User: The target is peptide deformylase from Pseudomonadota.

Target sequence: MNAEIQRIVDDMFETMYAEEGIGLAATQVDIHQRIIVIDVSENRDERLVLINPELLEKSGETGIEEGCLSIPEQRALVPRAEKVKIRALDRDGNPFELEADGLLAICIQHEMDHLVGKLFIDYLSPLKQQRIRQKVEKLDRLNARA

Starting minibinder: PSEEEYRELRRRLERWLRLVARYFGLRGGPSPEFIREAAREFLRKVEHEYSEEVYNYVKALYGV

Backbone model:
Amino acid sequence: MNAEIQRIVDDMFETMYAEEGIGLAATQVDIHQRIIVIDVSENRDERLVLINPELLEKSGETGIEEGCLSIPEQRALVPRAEKVKIRALDRDGNPFELEADGLLAICIQHEMDHLVGKLFIDYLSPLKQQRIRQKVEKLDRLNARA
Amino acid sequence: PSEEEYRELRRRLERWLRLVARYFGLRGGPSPEFIREAAREFLRKVEHEYSEEVYNYVKALYGV
């Protein structure tokens, strides 16, 4: 594992903590590498690094509501597996496997969607997706005139 | 003393729930399933910090 990747990981944790998040994917900060950082602890002391994550197994069905703070009327129940088994590299480049359930499993799946550019709106009906796109275009036009 | 434990645990849990809701982009009242999932992980990690009575009461209050 090279020092540049390790610096990216460290910077991603700093960004995640500053935004009061519990997970972050590199694509969310315009870094086009398959890197996820997660810390679901209250004390921000349980760092989890997933580099090149690969879903090995999934089981169970659950879902959690997801939305966007700028479009508060829109929510989607995003289907997730209750349990996942993942293979990834850690910060030092060592391979490991992780079995996760509960909130951690949901967070991992949420961040893996970000790596492929999938958003909560992609789980909405086509009609709702169109309405959201129209609202965003309207907001962009209004913001451009300000 | 046990009332102080209840208040502290509830304050920490409520703050945690707001943080997780914000992370998922939610505003307003989260669903019962959301509350249960987010609270379960938090309560499991703090189980030993409180008396069994306080812990179980708050756990039941949030449907965990």
């Amino acid at each position: 594992m090279n020092a540049e990747i390790q610096r990216i990981v460290d910077d991603m944790f700093e960004t995640m903590y500053a935004e009061e998040g519990i997970g972050l994917a590199a694509t969310q900060v315009d870094i086009h590498q398959r890197i996820i950082v997660i810390d679901v602890s209250e004390n921000r002391d349980e760092r989890l690094v997933l580099i090149n994550p690969e879903l090995l197994e999934k089981s169970g069905e659950t879902g959690i509501e997801e939305g966007c703070l700028s479009i508060p009327e829109q929510r989607a129940l995003v289907p997730r597996a209750e349990k996942v088994k993942i293979r990834a590299l850690d910060r030092d480049g060592n391979p490991f496997e992780l079995e996760a359930d509960g909130l951690l499993a949901i967070c991992i799946q949420h961040e893996m969607d970000h790596l492929v550019g999938k958003l909560f709106i992609d789980y909405l009906s086509p009609l709702k997706q169109q309405r959201i796109r129209q609202k965003v275009e309207k907001l962009d036009r209004l913001n451009a005139r300000a | 003393p046990s009332e102080e434990e209840y208040r502290e645990l509830r304050r920490r849990l409520e703050r945690w729930l707001r943080l997780v809701a914000r992370y998922f982009g939610l505003r307003g009242g989260p669903s019962p399933e959301f509350i249960r999932e987010a609270a379960r992980e938090f309560l499991r990690k703090v189980e030993h910090e409180y008396s069994e009575e306080v812990y179980n009461y708050v756990k039941a209050l949030y449907g965990v």

Every structure and binding verdict here is a prediction from a modeled interface, not a measurement.

Give me a call on R12→G, L26→A and R27→F together in the binder: keep, cut, or indifferent?

Expert: Cut; predicted binding worsens sharply. In the starting design, which remains the parent, R12 forms a salt bridge with target E42, loop residue L26 rests against target E65, E66 and R75, and R27 grazes target R75. The variant cannot be placed reliably, so its contacts are unknown. Glycine cannot make the salt bridge and may loosen helix 1, while alanine loses most of leucine's surface, but no single substitution can be blamed.

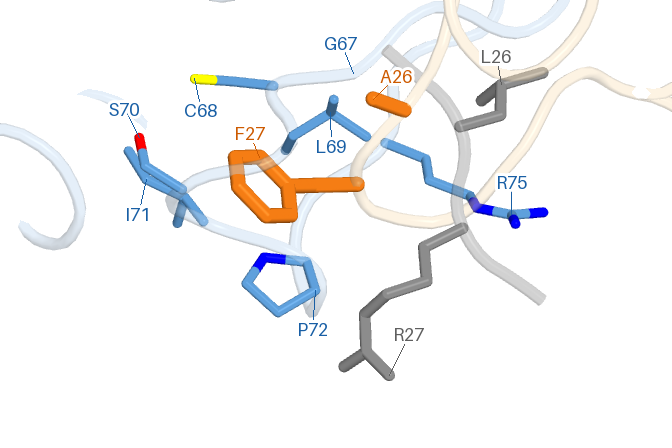
R27→F and L26→A, laid onto the parent's pose near target L69, P72 and R75, with old side chains gray, new ones orange and target residues blue. Throughout, dashed lines are the polar contacts of just the one model drawn; the discussion ignores those that don't recur across predictions.

User: Would Y23→F with L26→Y be a step backward for this binder?

Expert: Yes, modeled binding worsens. Y23, on helix 1, sits against target I22, G23, C107 and H110 and hydrogen-bonds to target E111. Phenylalanine keeps the ring but lacks the hydroxyl for that bond, and tyrosine at 26 adds bulk to the loop. Either could hurt, and there is no dependable pose to distinguish them.

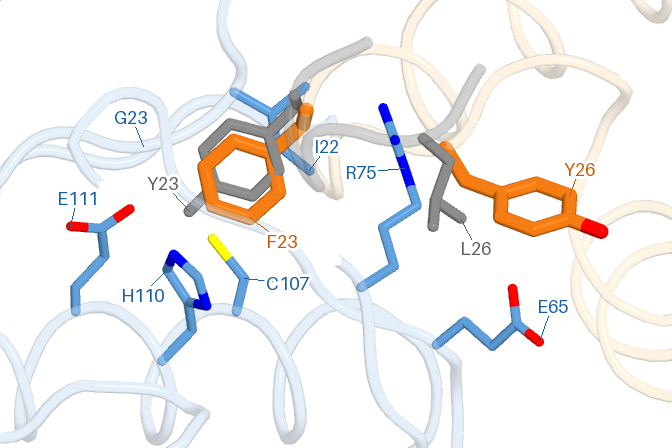
Y23→F and L26→Y with target I22, E65, R75, H110 and E111.

User: Before I put Y23→I on the order sheet, does it hurt binding to the target?

Expert: Yes, binding is predicted to suffer badly. The new contacts are uncertain, but isoleucine is shorter than tyrosine, branches near the backbone and has no hydroxyl to offer target E111. Hydrophobicity alone appears insufficient here.

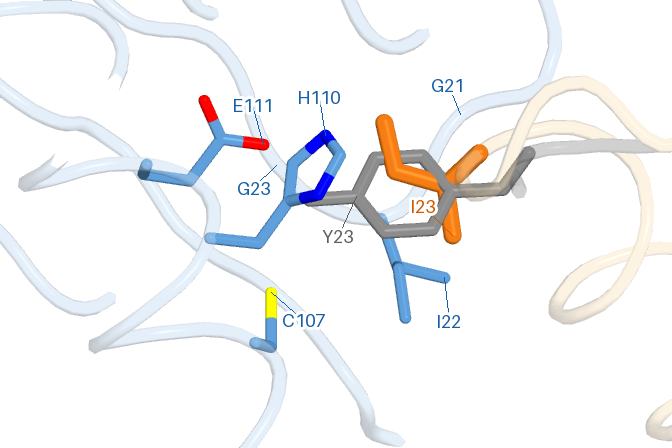
Y23→I among target I22, G23, C107, H110 and E111.

User: Keep, cut, or indifferent on F24→E, R27→E and S31→N?

Expert: Cut; computed binding is far weaker. F24, at the end of helix 1, nestles among target I64, E66, L103, I106 and H110, with a backbone hydrogen bond to target G67. Loop residues R27 and S31 only brush target R75 and E65, respectively. A carboxylate in F24's largely hydrophobic pocket is a plausible cause, though this round neither isolates it nor yields a trustworthy pose.

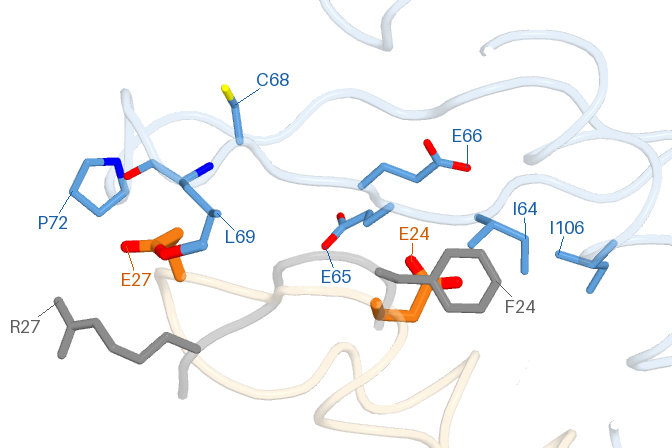
F24→E and R27→E near target I64, E66, L69 and I106.

User: Would L26→R alone be a step backward?

Expert: Yes, predicted binding worsens. Leucine lies against target E65, E66 and R75, and the two glutamates might seem to invite arginine. Repulsion from target R75 or the loss of a compact fit could outweigh that attraction, but the variant's placement is too uncertain to tell.

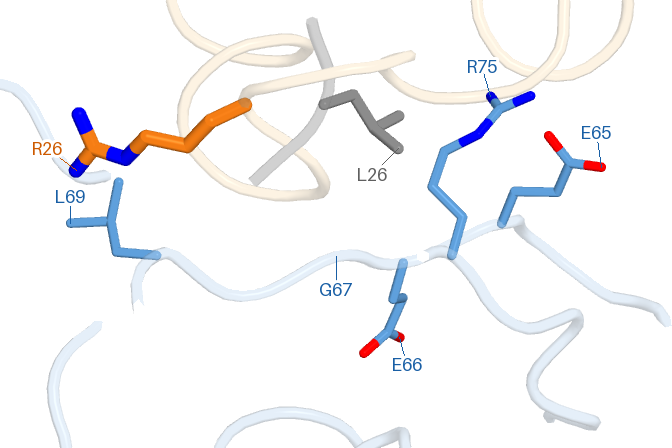
L26→R beside target E65, E66 and R75.

User: Before I order E41→T with F42→K, does the pair hurt binding?

Expert: Yes, binding is expected to suffer. On helix 2, binder E41 leans on target L103 and binder F42 on target E42. Threonine has less reach, and lysine trades a broad ring for a flexible charged chain. Any attraction to target E42 seems not to compensate, though no reliable pose emerges.

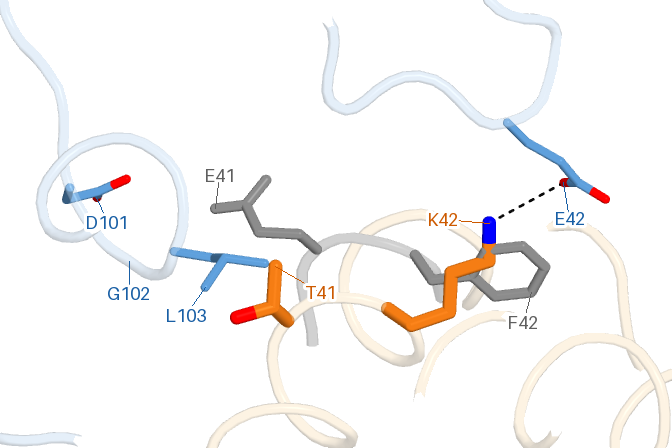
E41→T and F42→K near target E42, G102 and L103.

User: What is your call on L26→Q with E37→Q?

Expert: Indifferent; modeled binding is flat, so the parent stays. Q26 replaces leucine's packing with hydrogen bonds to target R75 and the backbone of target E65. On helix 2, E37 rests against target I106, whereas Q37 only skims it and target T62, G63 and I64.

Elsewhere, R12 gains packing against target E42, and E41 against target G102. However, W16 loses target I22, F24 loses target H110, and K45 loses its salt bridge to target E46. The gains and losses may cancel.

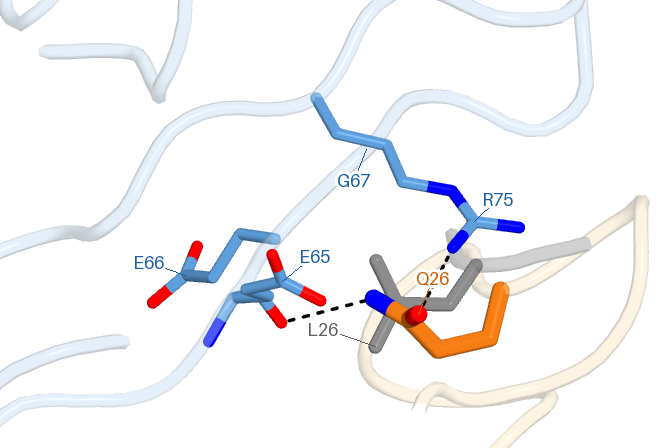
L26→Q with target E65, E66, G67 and R75.

User: Would Y23→H, G25→Y and L26→Q set the binder back?

Expert: Yes, computed binding worsens. Histidine is shorter than the tyrosine that reaches target E111. G25 makes a backbone hydrogen bond with target C68, and a bulky side chain could distort that turn. Q26 is tolerated in the previous round, which casts suspicion on the other two, but without a credible pose this is only inference.

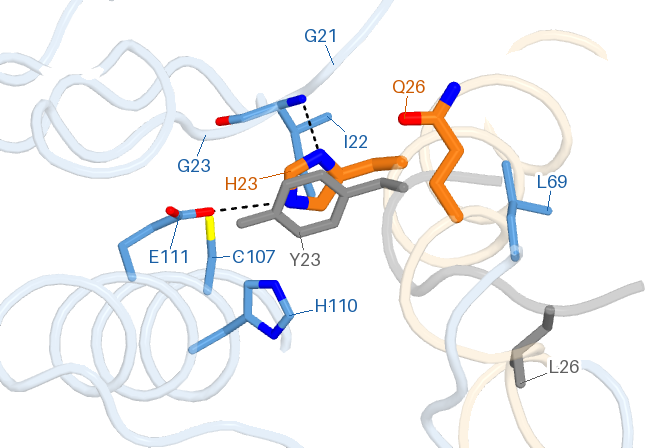
Y23→H and L26→Q with target I22, L69, H110 and E111.

User: Before F24→S and F42→L go on the order sheet, do they hurt binding?

Expert: Yes, predicted binding suffers greatly. Serine would leave the space between target I64, L103 and I106 mostly empty, and leucine removes the ring lying against target E42. The model settles on no clear arrangement, and the two effects cannot be separated.

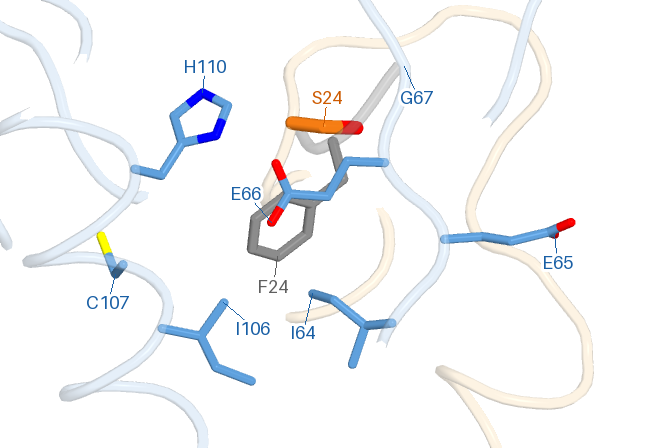
F24→S among target I64, E66, I106 and H110.

User: Give me a call on F24→M: keep, cut, or indifferent?

Expert: Cut; modeled binding falls steeply. Methionine is hydrophobic too, but narrower and more flexible. Its contacts cannot be assigned with confidence, yet so large a loss from one substitution suggests that the pocket lined by target I64, L103, I106 and H110 prefers a broad, rigid ring.

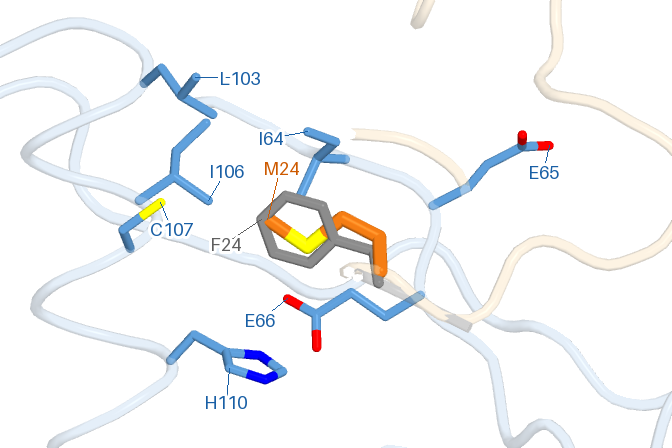
F24→M among target I64, L103, I106 and H110.

User: Would R11→E with L19→R be a step backward?

Expert: No, a predicted step forward, and this becomes the parent. Both sit on helix 1. L19 only grazes target E20 and I22, while R19 lies against target E20 and hydrogen-bonds to the backbone of target S41 and E42. Arginine's length and hydrogen-bond donors appear to suit this loop, despite the like charge of target R44 nearby. Position 11 has no steady target contact either way, so R19 is the likelier contributor, though it is not tested alone.

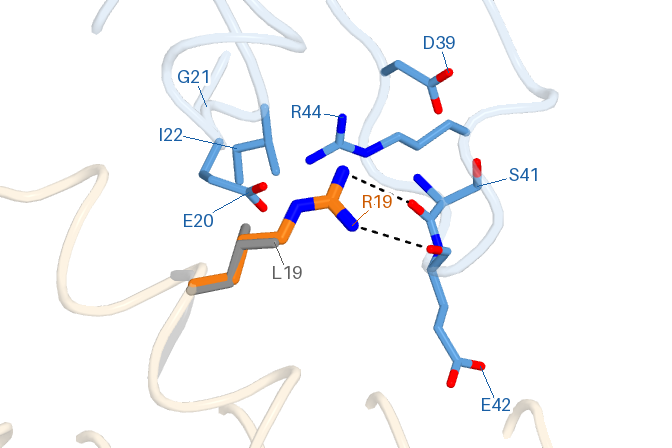
L19→R with target E20, I22, S41, E42 and R44.

User: Before I order G28→E, A38→H and V58→I, do they hurt binding?

Expert: No, they are predicted to help, and all three join the parent. Loop position 28 just brushes target R75 before and after. H38, on helix 2, comes lightly against target I64 and L103, where alanine has no steady contact, and position 58 on helix 3 stays off the interface. Binder R19 also gains packing against target I22. These small shifts do not clearly explain the gain.

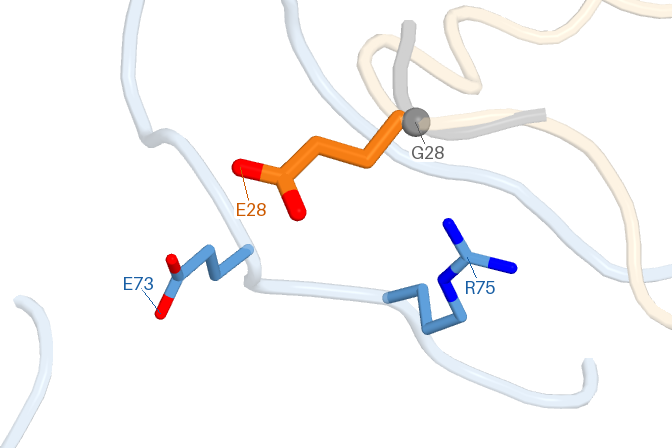
G28→E near target E73 and R75.

User: Keep, cut, or indifferent on E37→R?

Expert: Keep; computed binding improves, and R37 is carried forward. In the current parent, E37 hardly reaches target T62. Arginine hydrogen-bonds to that threonine and packs against both it and target I64, although binder F34 loses its own contact with that isoleucine. A long aliphatic stem ending in hydrogen-bond donors seems well matched to a strand offering both a hydrophobic side chain and a hydroxyl.

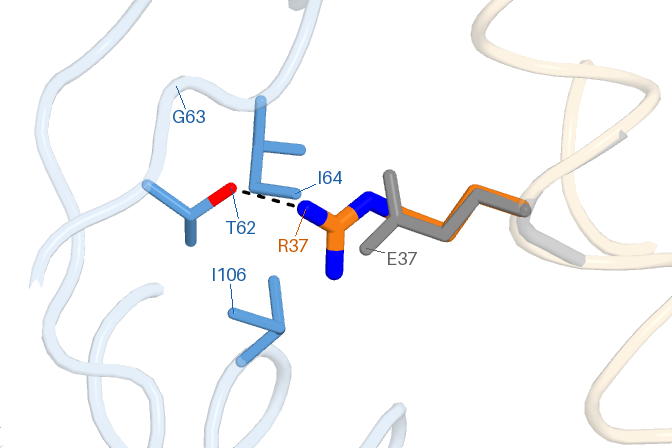
E37→R with target T62, G63, I64 and I106.

User: Would R19→V, R27→Q and R37→K be a step backward?

Expert: Yes, predicted binding worsens. V19 loses the hydrogen bonds to the backbone of target S41 and E42 and only skims target E20 and I22. R27 rests on target L69 in this parent, but Q27 scarcely meets it. K37 keeps the positive charge and the contact with target I64, yet loses target T62. Arginine's reach and hydrogen bonding may matter beyond its charge, though each substitution's share is unknown.

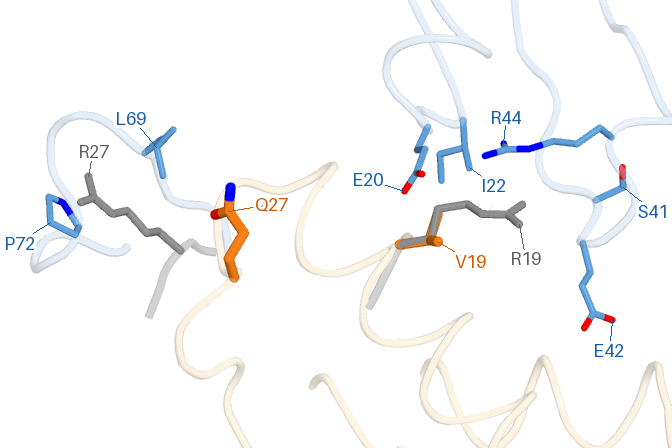
R19→V and R27→Q with target I22, S41, E42 and L69.

User: Before I add F24→M with E41→D to the order, does the pair hurt binding?

Expert: Yes, modeled binding suffers severely. M24 keeps the backbone bond to target G67 and still meets target E66 and I106, but loses target I64, L103 and H110. E41 packs against target G102 and L103 and hydrogen-bonds to the latter's backbone, while the shorter D41 barely reaches either. Binder V20 gains target I22, apparently to little avail. F24→M is already costly alone in an earlier parent, so aspartate's own cost is unclear.

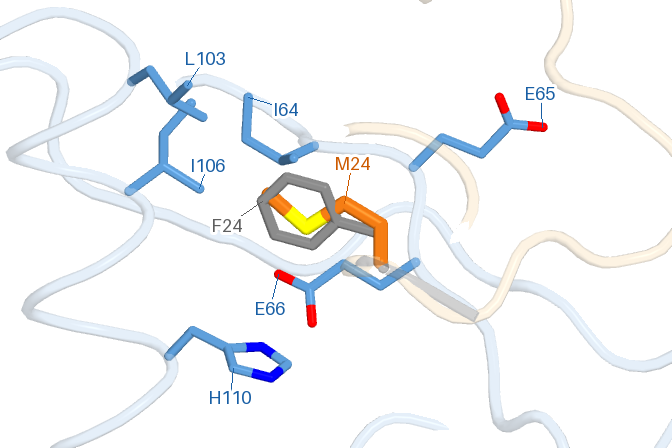
F24→M with target I64, E66, L103, I106 and H110.

User: What is the call on S51→A?

Expert: Cut; predicted binding is much worse. Neither residue at this loop position has a steady target contact. Elsewhere, W16 trades packing against target V40 and S41 for a hydrogen bond to that valine's backbone, and S31 loses its backbone bond to target E65. R12 and V20 gain packing against target E42 and I22, respectively. Serine may stabilize the binder's own loop, but the contacts do not explain so large a loss.

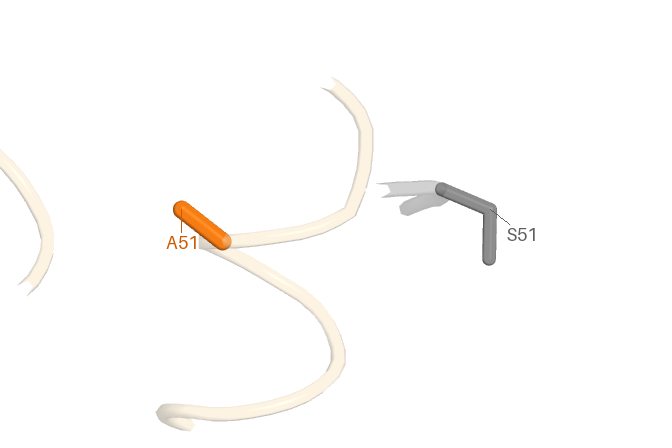
S51→A, with the parent laid onto the new pose and no target residue close enough to draw.

User: Would R44→E with Y62→F be a step backward for the binder?

Expert: No, the prediction is more like standing still, and the parent is unchanged. Binder positions 44, on helix 2, and 62, on helix 3, have no steady target contact before or after, which may be why a reversed charge and a lost hydroxyl make little difference.

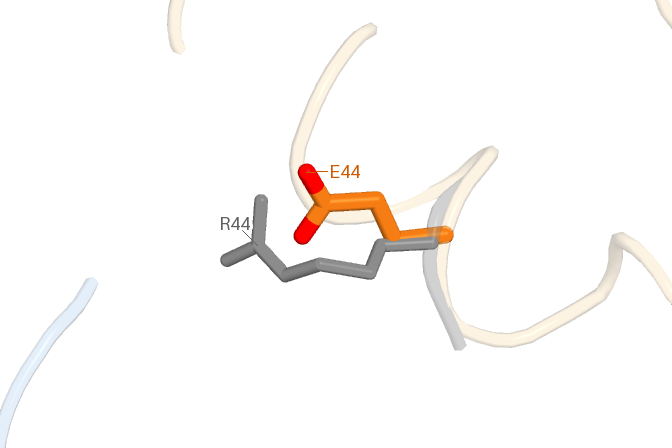
Binder R44→E, with no target residue close enough to draw.

User: Which design comes out best, and what does this target want?

Expert: The best carries R11→E, L19→R, G28→E, E37→R, A38→H and V58→I. It is predicted to bind far better than the start, with a confidently modeled interface.

Final sequence: PSEEEYRELRERLERWLRRVARYFGLREGPSPEFIRRHAREFLRKVEHEYSEEVYNYIKALYGV

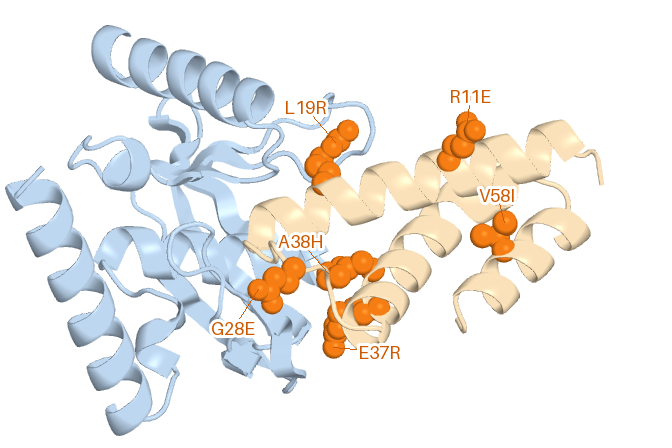
The whole final complex, with the target pale blue, the binder pale orange and side chains that differ from the start as orange spheres.

The predictions favor an aromatic core on binder helix 1: tyrosine at 23, reaching target E111, and phenylalanine at 24, filling the pocket of target I64, L103, I106 and H110. W16 and V20 add packing against target L103, though neither is varied. In the loop, G25 pairs with the backbone of target C68, and position 26 appears to suit leucine or possibly glutamine.

Around that core, the favored design uses long side chains that both pack and hydrogen-bond: R19 at target I22, S41 and E42, R37 at target T62 and I64, and E41 at target G102 and L103. Of these, only R37 has its benefit isolated.

The predictions argue against swapping the ring at 23 or 24 for a merely hydrophobic side chain, placing arginine at 26, or shortening those long surrounding side chains. They also favor keeping S51, since a position away from the target is not necessarily free to change.